Biochemist: A binder has to cover greasy side chains while satisfying the charged and polar groups among them. That is the problem on this HEPN domain-containing protein from Pseudomonadota.

The target sequence is: MTADSTPKHEIATELLEWAIHAFLSGSAYYSALHLAGAAEEIFAVYLRAPEHNLTPSVKSFTEGFLRISQPADDVERVKLEKWVIDRMNAPRNSVKHKKGHQDNFVEFNAEEESAEVINRAISNYFQLLGRLPLRILASIADFDAVRRVPCE

The starting 90-residue minibinder is: MSLEEIIEEFRERLEELQKKVGEADSIEAFKELIKEIKELFKELKEEIKEIEEEMDEDDEEINEEFRILQQLIFRLKYLFYFINLIIKMA

A model of the two together, with the target as the first chain:
Amino acid sequence: MTADSTPKHEIATELLEWAIHAFLSGSAYYSALHLAGAAEEIFAVYLRAPEHNLTPSVKSFTEGFLRISQPADDVERVKLEKWVIDRMNAPRNSVKHKKGHQDNFVEFNAEEESAEVINRAISNYFQLLGRLPLRILASIADFDAVRRVPCE
Amino acid sequence: MSLEEIIEEFRERLEELQKKVGEADSIEAFKELIKEIKELFKELKEEIKEIEEEMDEDDEEINEEFRILQQLIFRLKYLFYFINLIIKMA
Repeated sequence: MTADSTPKHEIATELLEWAIHAFLSGSAYYSALHLAGAAEEIFAVYLRAPEHNLTPSVKSFTEGFLRISQPADDVERVKLEKWVIDRMNAPRNSVKHKKGHQDNFVEFNAEEESAEVINRAISNYFQLLGRLPLRILASIADFDAVRRVPCE
Repeated sequence: MSLEEIIEEFRERLEELQKKVGEADSIEAFKELIKEIKELFKELKEEIKEIEEEMDEDDEEINEEFRILQQLIFRLKYLFYFINLIIKMA
């Protein structure tokens, strides 16, 4: 075993921390979006592991949406499920890839979309806190202070 | 109640709320949960304010407990946003 073995949950935590720093800089929202997306996904795989058997934020959202949309049959359900997942992941995927010659621009609000993905990553992180040896991210408080929600 | 007891009470109420969100199957159920989230948020903020007014802010143990409460606030805010987004998209 080499001394350079690093748990992936430590990598995800670093990615999330730097996603928050990039967001707070006010000028690196696409970086924030990319880093947070990577952290979200790594944490999601940990959540689905048999020893935790927990539900990642994106899956919880999709299932809740499907329950109230009440698709008429399995075909419609699969289409709607794909639509929701694609809608939630489209901003993250679009800054990672250029899908052919016509895909030249992104047309979403980078600040809002990066904040959304950071929120999902933090939600996954909190579900794992106390289950994995995750370090405390002081920057989450700084992010919360900047991202006010209507219930305040 | 002690700060530790307050944290445990709010943690349990948040977990119960998360379970209800995971089971909700109508817009009306989600709207009712929004009301519950707002009530819990107000109670949590009031408890934090009362404790802060009576505390020495240099106490490291109390600072850790307040950090935990801030995490609970964040989780509650996220749940509020989560539900409103579901309703908006539906």

Structural biologist: The binder meets it mainly through helix 3. Every structure here is modeled, so each effect on binding is a prediction, not a measurement.

Biochemist: Does F74L, in helix 3, make the binder less sticky?

Structural biologist: Yes, it is predicted to be less sticky. F74 lies against target I122, F126, F143 and D144, while leucine keeps only F126 and D144, probably filling the space less well. The starting sequence remains our working design.

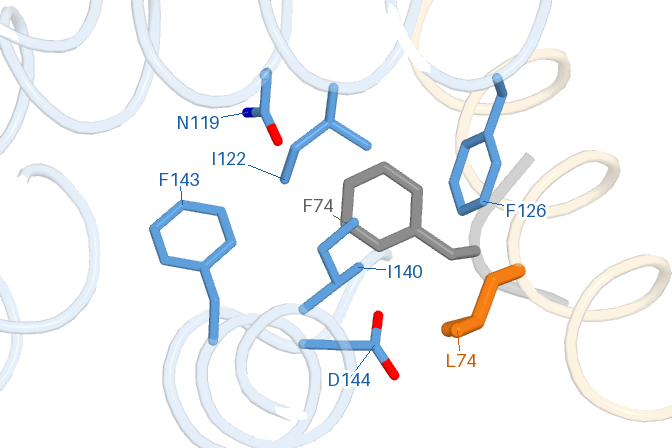
F74L near target I122, F126 and F143, with the old side chain gray, the new one orange and target residues blue. Each close-up shows one of several predicted models, with close polar atoms joined by dashes; the discussion ignores those that don't recur across predictions.

Biochemist: Should A24D, D25Y, F74I and M89D together count as a gain of binding?

Structural biologist: No, the predicted loss is large, with no reliable placement of the binder. M89D puts charge where methionine touched target F61, F65 and W83, and F74I removes a ring, but neither can be singled out.

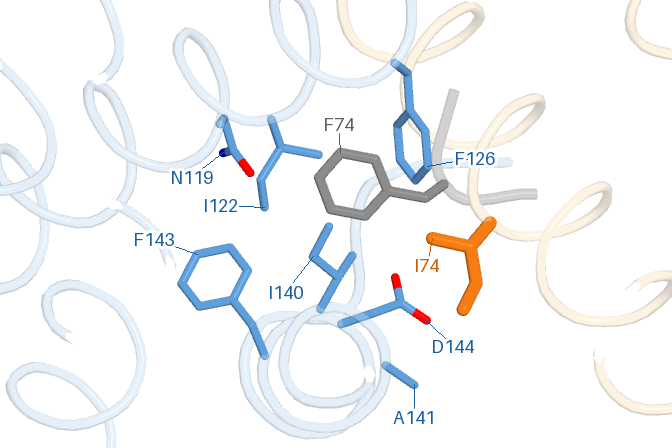
F74I beside target I122, F126 and F143.

Biochemist: What's the verdict on G22P, F30I, F41L and L85V?

Structural biologist: Very unfavorable: much weaker predicted binding, and no trustworthy arrangement. Proline could disturb binder G22's backbone hydrogen bond to target R67. The others shrink side chains touching target I68, C151 and F61, respectively.

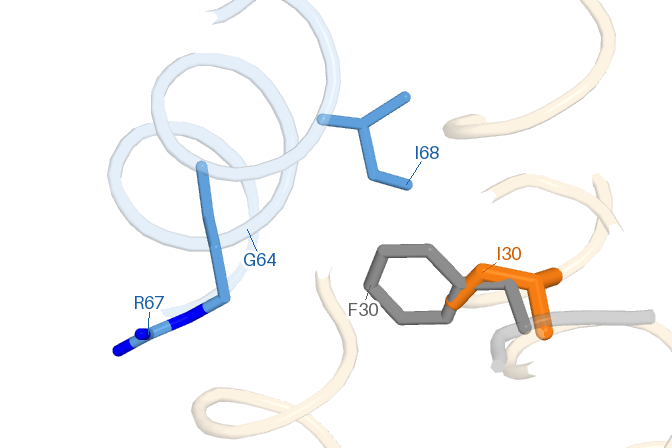
F30I beside target G64, R67 and I68.

Biochemist: Is the binder less sticky with M89W, at the end of helix 3?

Structural biologist: No, about equally sticky in the model. Tryptophan keeps methionine's partners and adds target V84 and M88, but the extra bulk brings no evident benefit, so methionine stays.

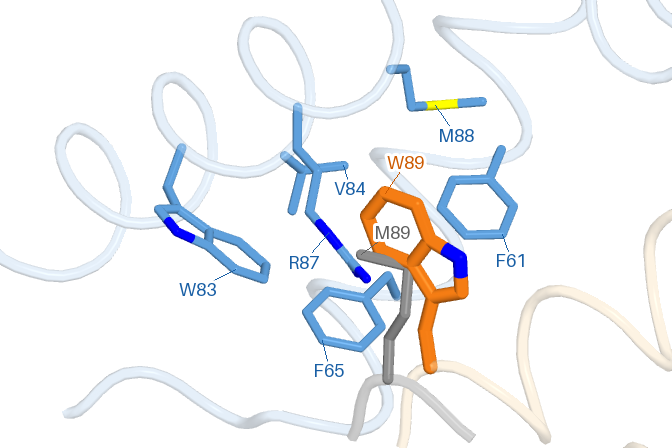
M89W among target F61, F65, W83, V84 and M88.

Biochemist: Does F41Y, in helix 2, gain binding?

Structural biologist: No, it is predicted to be neutral. Either ring rests on target C151, and tyrosine also reaches E152. The hydroxyl seems tolerated, but the working design is unchanged.

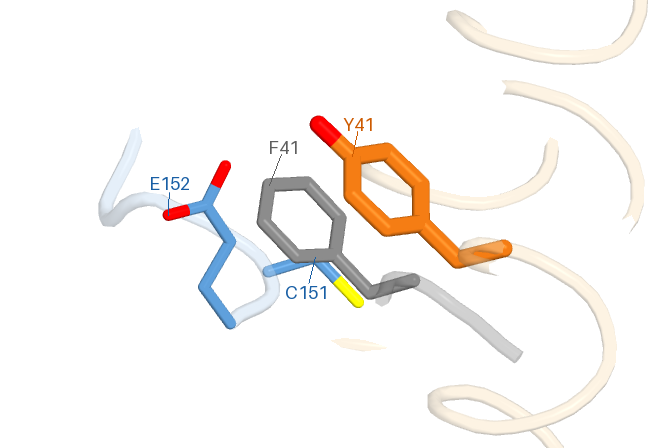
F41Y beside target C151 and E152.

Biochemist: How does Y81E, in helix 3, fare?

Structural biologist: Favorably, with stronger predicted binding. Tyrosine hydrogen-bonded to target E116. Glutamate instead forms a salt bridge with target R147, hydrogen-bonds to N119 and touches V149. Pairing opposite charges plausibly explains the gain, and Y81E joins the working design.

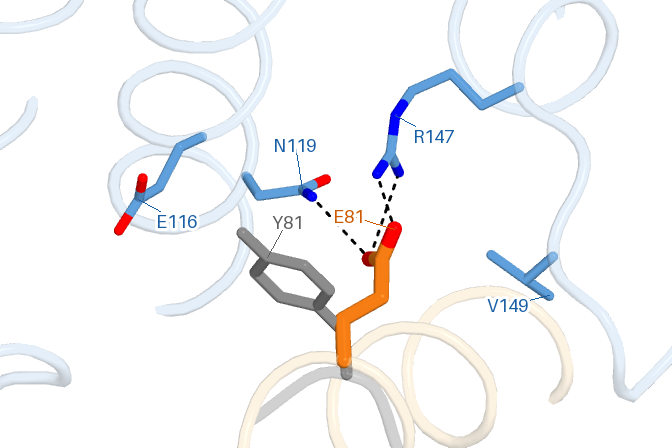
Y81E among target E116, N119, R147 and V149.

Biochemist: Do G22N and F74L together reduce stickiness?

Structural biologist: No, predicted stickiness is about equal. In helix 1, N22 keeps the backbone bond to target R67 and adds a hydrogen bond to S60. L74 trades target N119 and I122 for I140 and A141. Gains and losses may cancel, and neither change is kept.

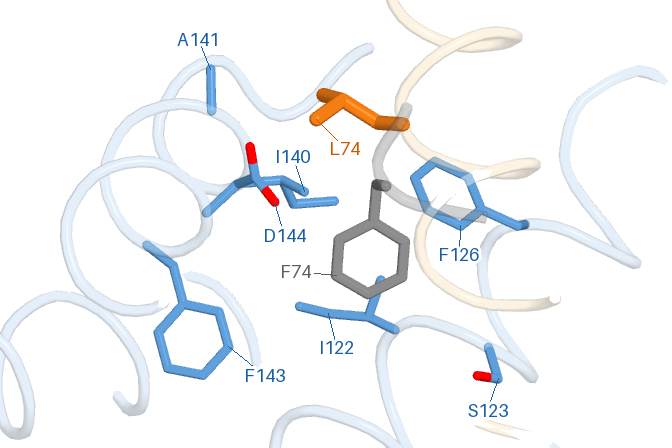
F74L near target I122, F126, I140 and A141.

Biochemist: Is K42R with F74L a gain-of-binding variant?

Structural biologist: No, it loses heavily in the prediction. Neither lysine nor arginine at binder position 42 holds a lasting contact. L74 again gives up target N119 and I122, though the contacts don't explain so large a drop.

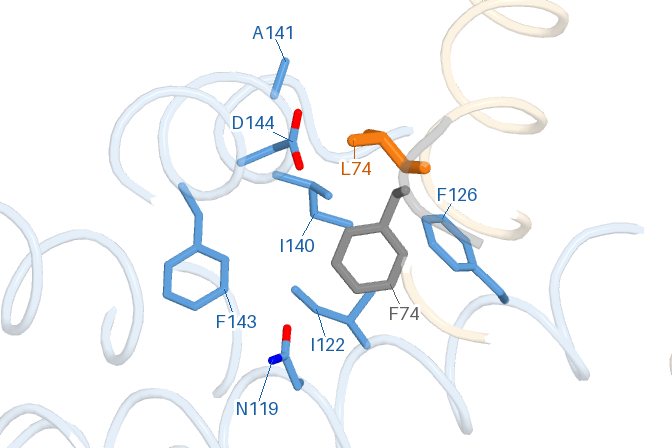
F74L near target N119, I122 and F126.

Biochemist: And the verdict on E23Q, in helix 1?

Structural biologist: Indifferent: no real change is predicted. Both side chains only graze target R67, so the charge probably matters little. E23 stays.

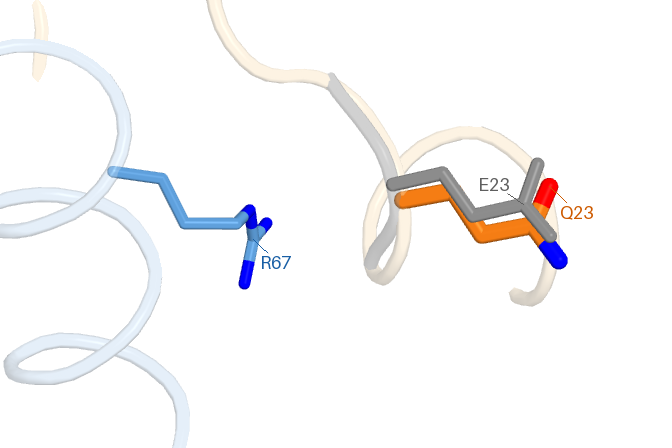
E23Q beside target R67.

Biochemist: With F30D, I73S, F74R and R75M, is the binder less sticky?

Structural biologist: Yes, far less by prediction, and its position becomes uncertain. Charges replace the rings that covered target I68 and F126. Burying charge there would be costly, although this step cannot apportion blame.

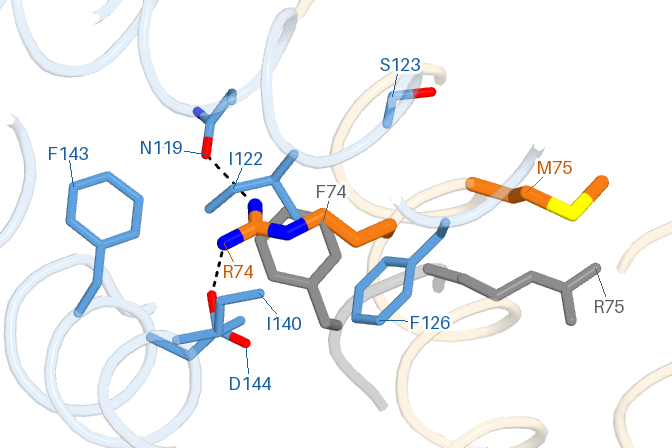
F74R and R75M near target I122, F126 and F143.

Biochemist: Does F74L alone gain binding now that the binder carries E81?

Structural biologist: No, predicted binding falls sharply. Leucine picks up target I140 but loses N119 and I122. So the preceding K42R pairing needs no fault in arginine, while G22N apparently offsets the leucine's cost.

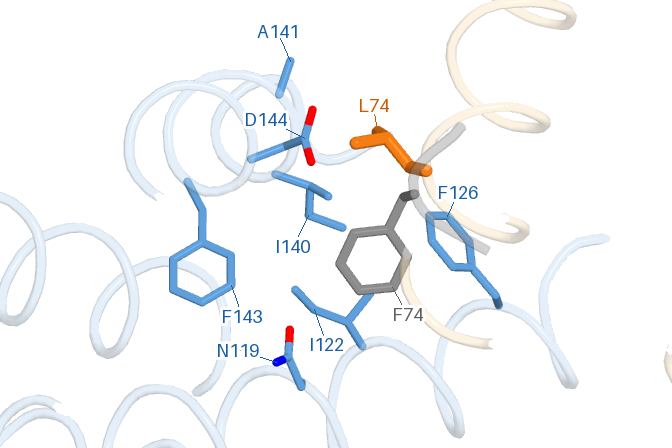
F74L near target N119, I122, F126 and I140.

Biochemist: What's the verdict on I27V, K45H, R75K and I86H?

Structural biologist: Unfavorable: weaker predicted binding. The binder shifts. H45 gains hydrogen bonds to target D144 and R148, and H86 leaves target F61 and G64 to bond with F65's backbone. V27 and K75 lose faint contacts, and binder V21 and A24 lose their backbone bonds to target R67. The new bonds apparently don't compensate.

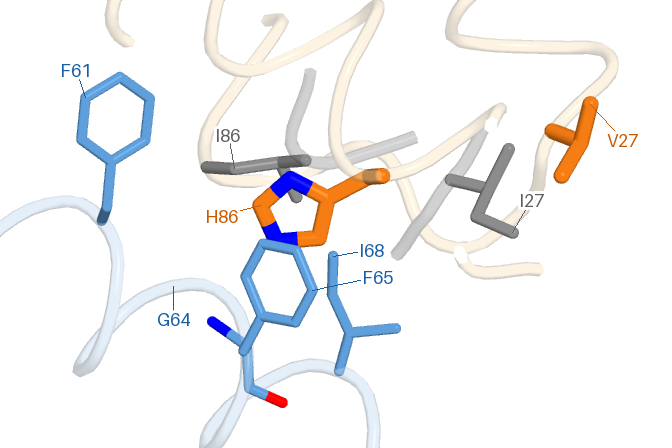
I86H and I27V near target F61, G64, F65 and I68.

Biochemist: Do the binder changes I68L and F74L lower stickiness?

Structural biologist: Yes, the model has it less sticky. Binder position 68 has no persistent partner before or after, and L74 retains only target F126 and D144, again suggesting an underfilled patch.

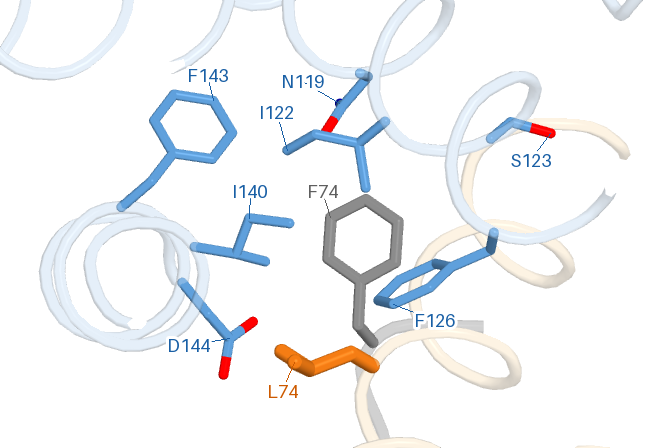
F74L near target I122, F126 and D144.

Biochemist: Should Q70N with Y78K be considered a gain?

Structural biologist: No, a large loss is predicted, with no dependable binding arrangement. Binder Q70 only brushed target A141, whereas Y78 hydrogen-bonded to S57 and lay against N119 and S123. Losing that ring is the likelier cause, though it isn't isolated.

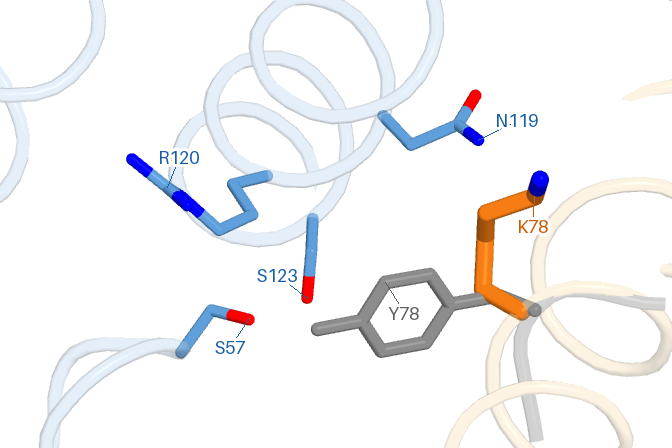
Y78K near target S57, N119, R120 and S123.

Biochemist: What's the verdict on G22N, F41Y, F74L and F82H?

Structural biologist: Favorable: stronger predicted binding. N22 and, from helix 3, H82 both hydrogen-bond to target S60, and histidine preserves phenylalanine's contact with F61. Y41 stays on target C151, and L74 touches F126, A141 and D144. Binder Y78 loses its bond to S57. Satisfying S60 may help, but credit belongs to the set, and all four enter the working design.

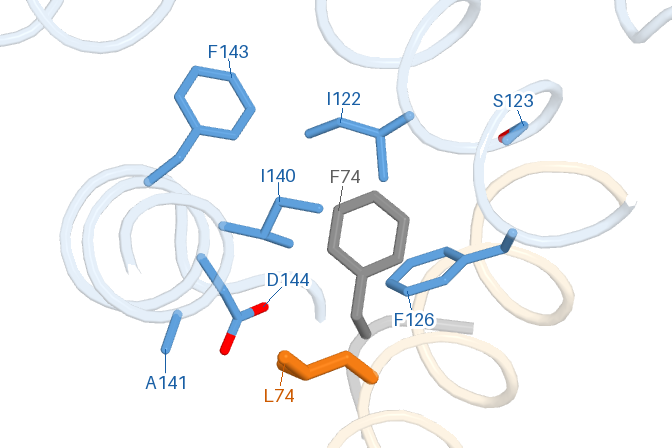
F74L near target F126, A141 and D144.

Biochemist: With Y78F and M89A, does the binder become less sticky?

Structural biologist: No, it is predicted to be stickier, and both are kept. F78 retains target N119, I122 and F126 and adds I140 and F143. With the S57 bond already gone, shedding the hydroxyl may suit this greasy patch. A89 keeps only target F65, dropping F61, W83 and V84. The two effects aren't separated.

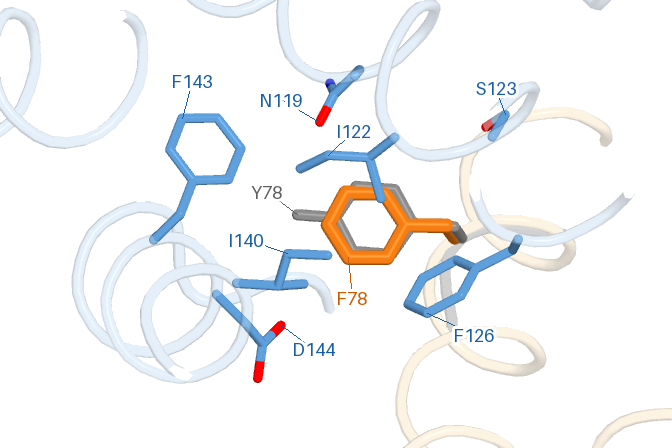
Y78F among target I122, F126, I140 and F143.

Biochemist: Which design comes out best overall?

Structural biologist: That one, carrying G22N, F41Y, F74L, Y78F, Y81E, F82H and M89A. It is predicted to bind far better than the start, with a confidently modeled interface.

Its sequence is: MSLEEIIEEFRERLEELQKKVNEADSIEAFKELIKEIKELYKELKEEIKEIEEEMDEDDEEINEEFRILQQLILRLKFLFEHINLIIKAA

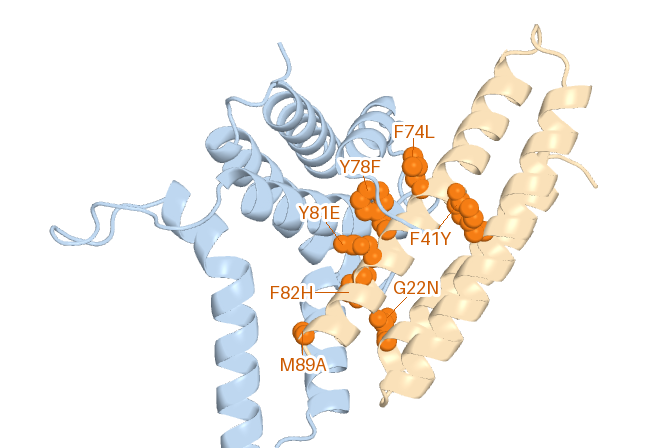
The final complex, with the target pale blue, the binder pale orange and side chains that differ from the start as orange spheres.

Biochemist: So what does this target want from a binder?

Structural biologist: The predictions favor nonpolar cover over target I122, F126, I140 and F143, from binder positions 74 and 78. Keep a ring at 78, and at 74 too unless other changes, such as G22N, compensate. Binder F30, L85 and I86 supply nonpolar contacts around target F61 and I68, while extra bulk at 89 seems unnecessary.

On the polar side, they favor glutamate at binder 81, K77 paired with target D144, and hydrogen-bonding side chains at binder 22 and 82 facing target S60. Preserve the backbone bonds from binder 21, 22 and 24 to target R67. Avoid charges at binder 30, 74, 78 and 89, or shrinking several contacting side chains at once, though those warnings come from combined changes.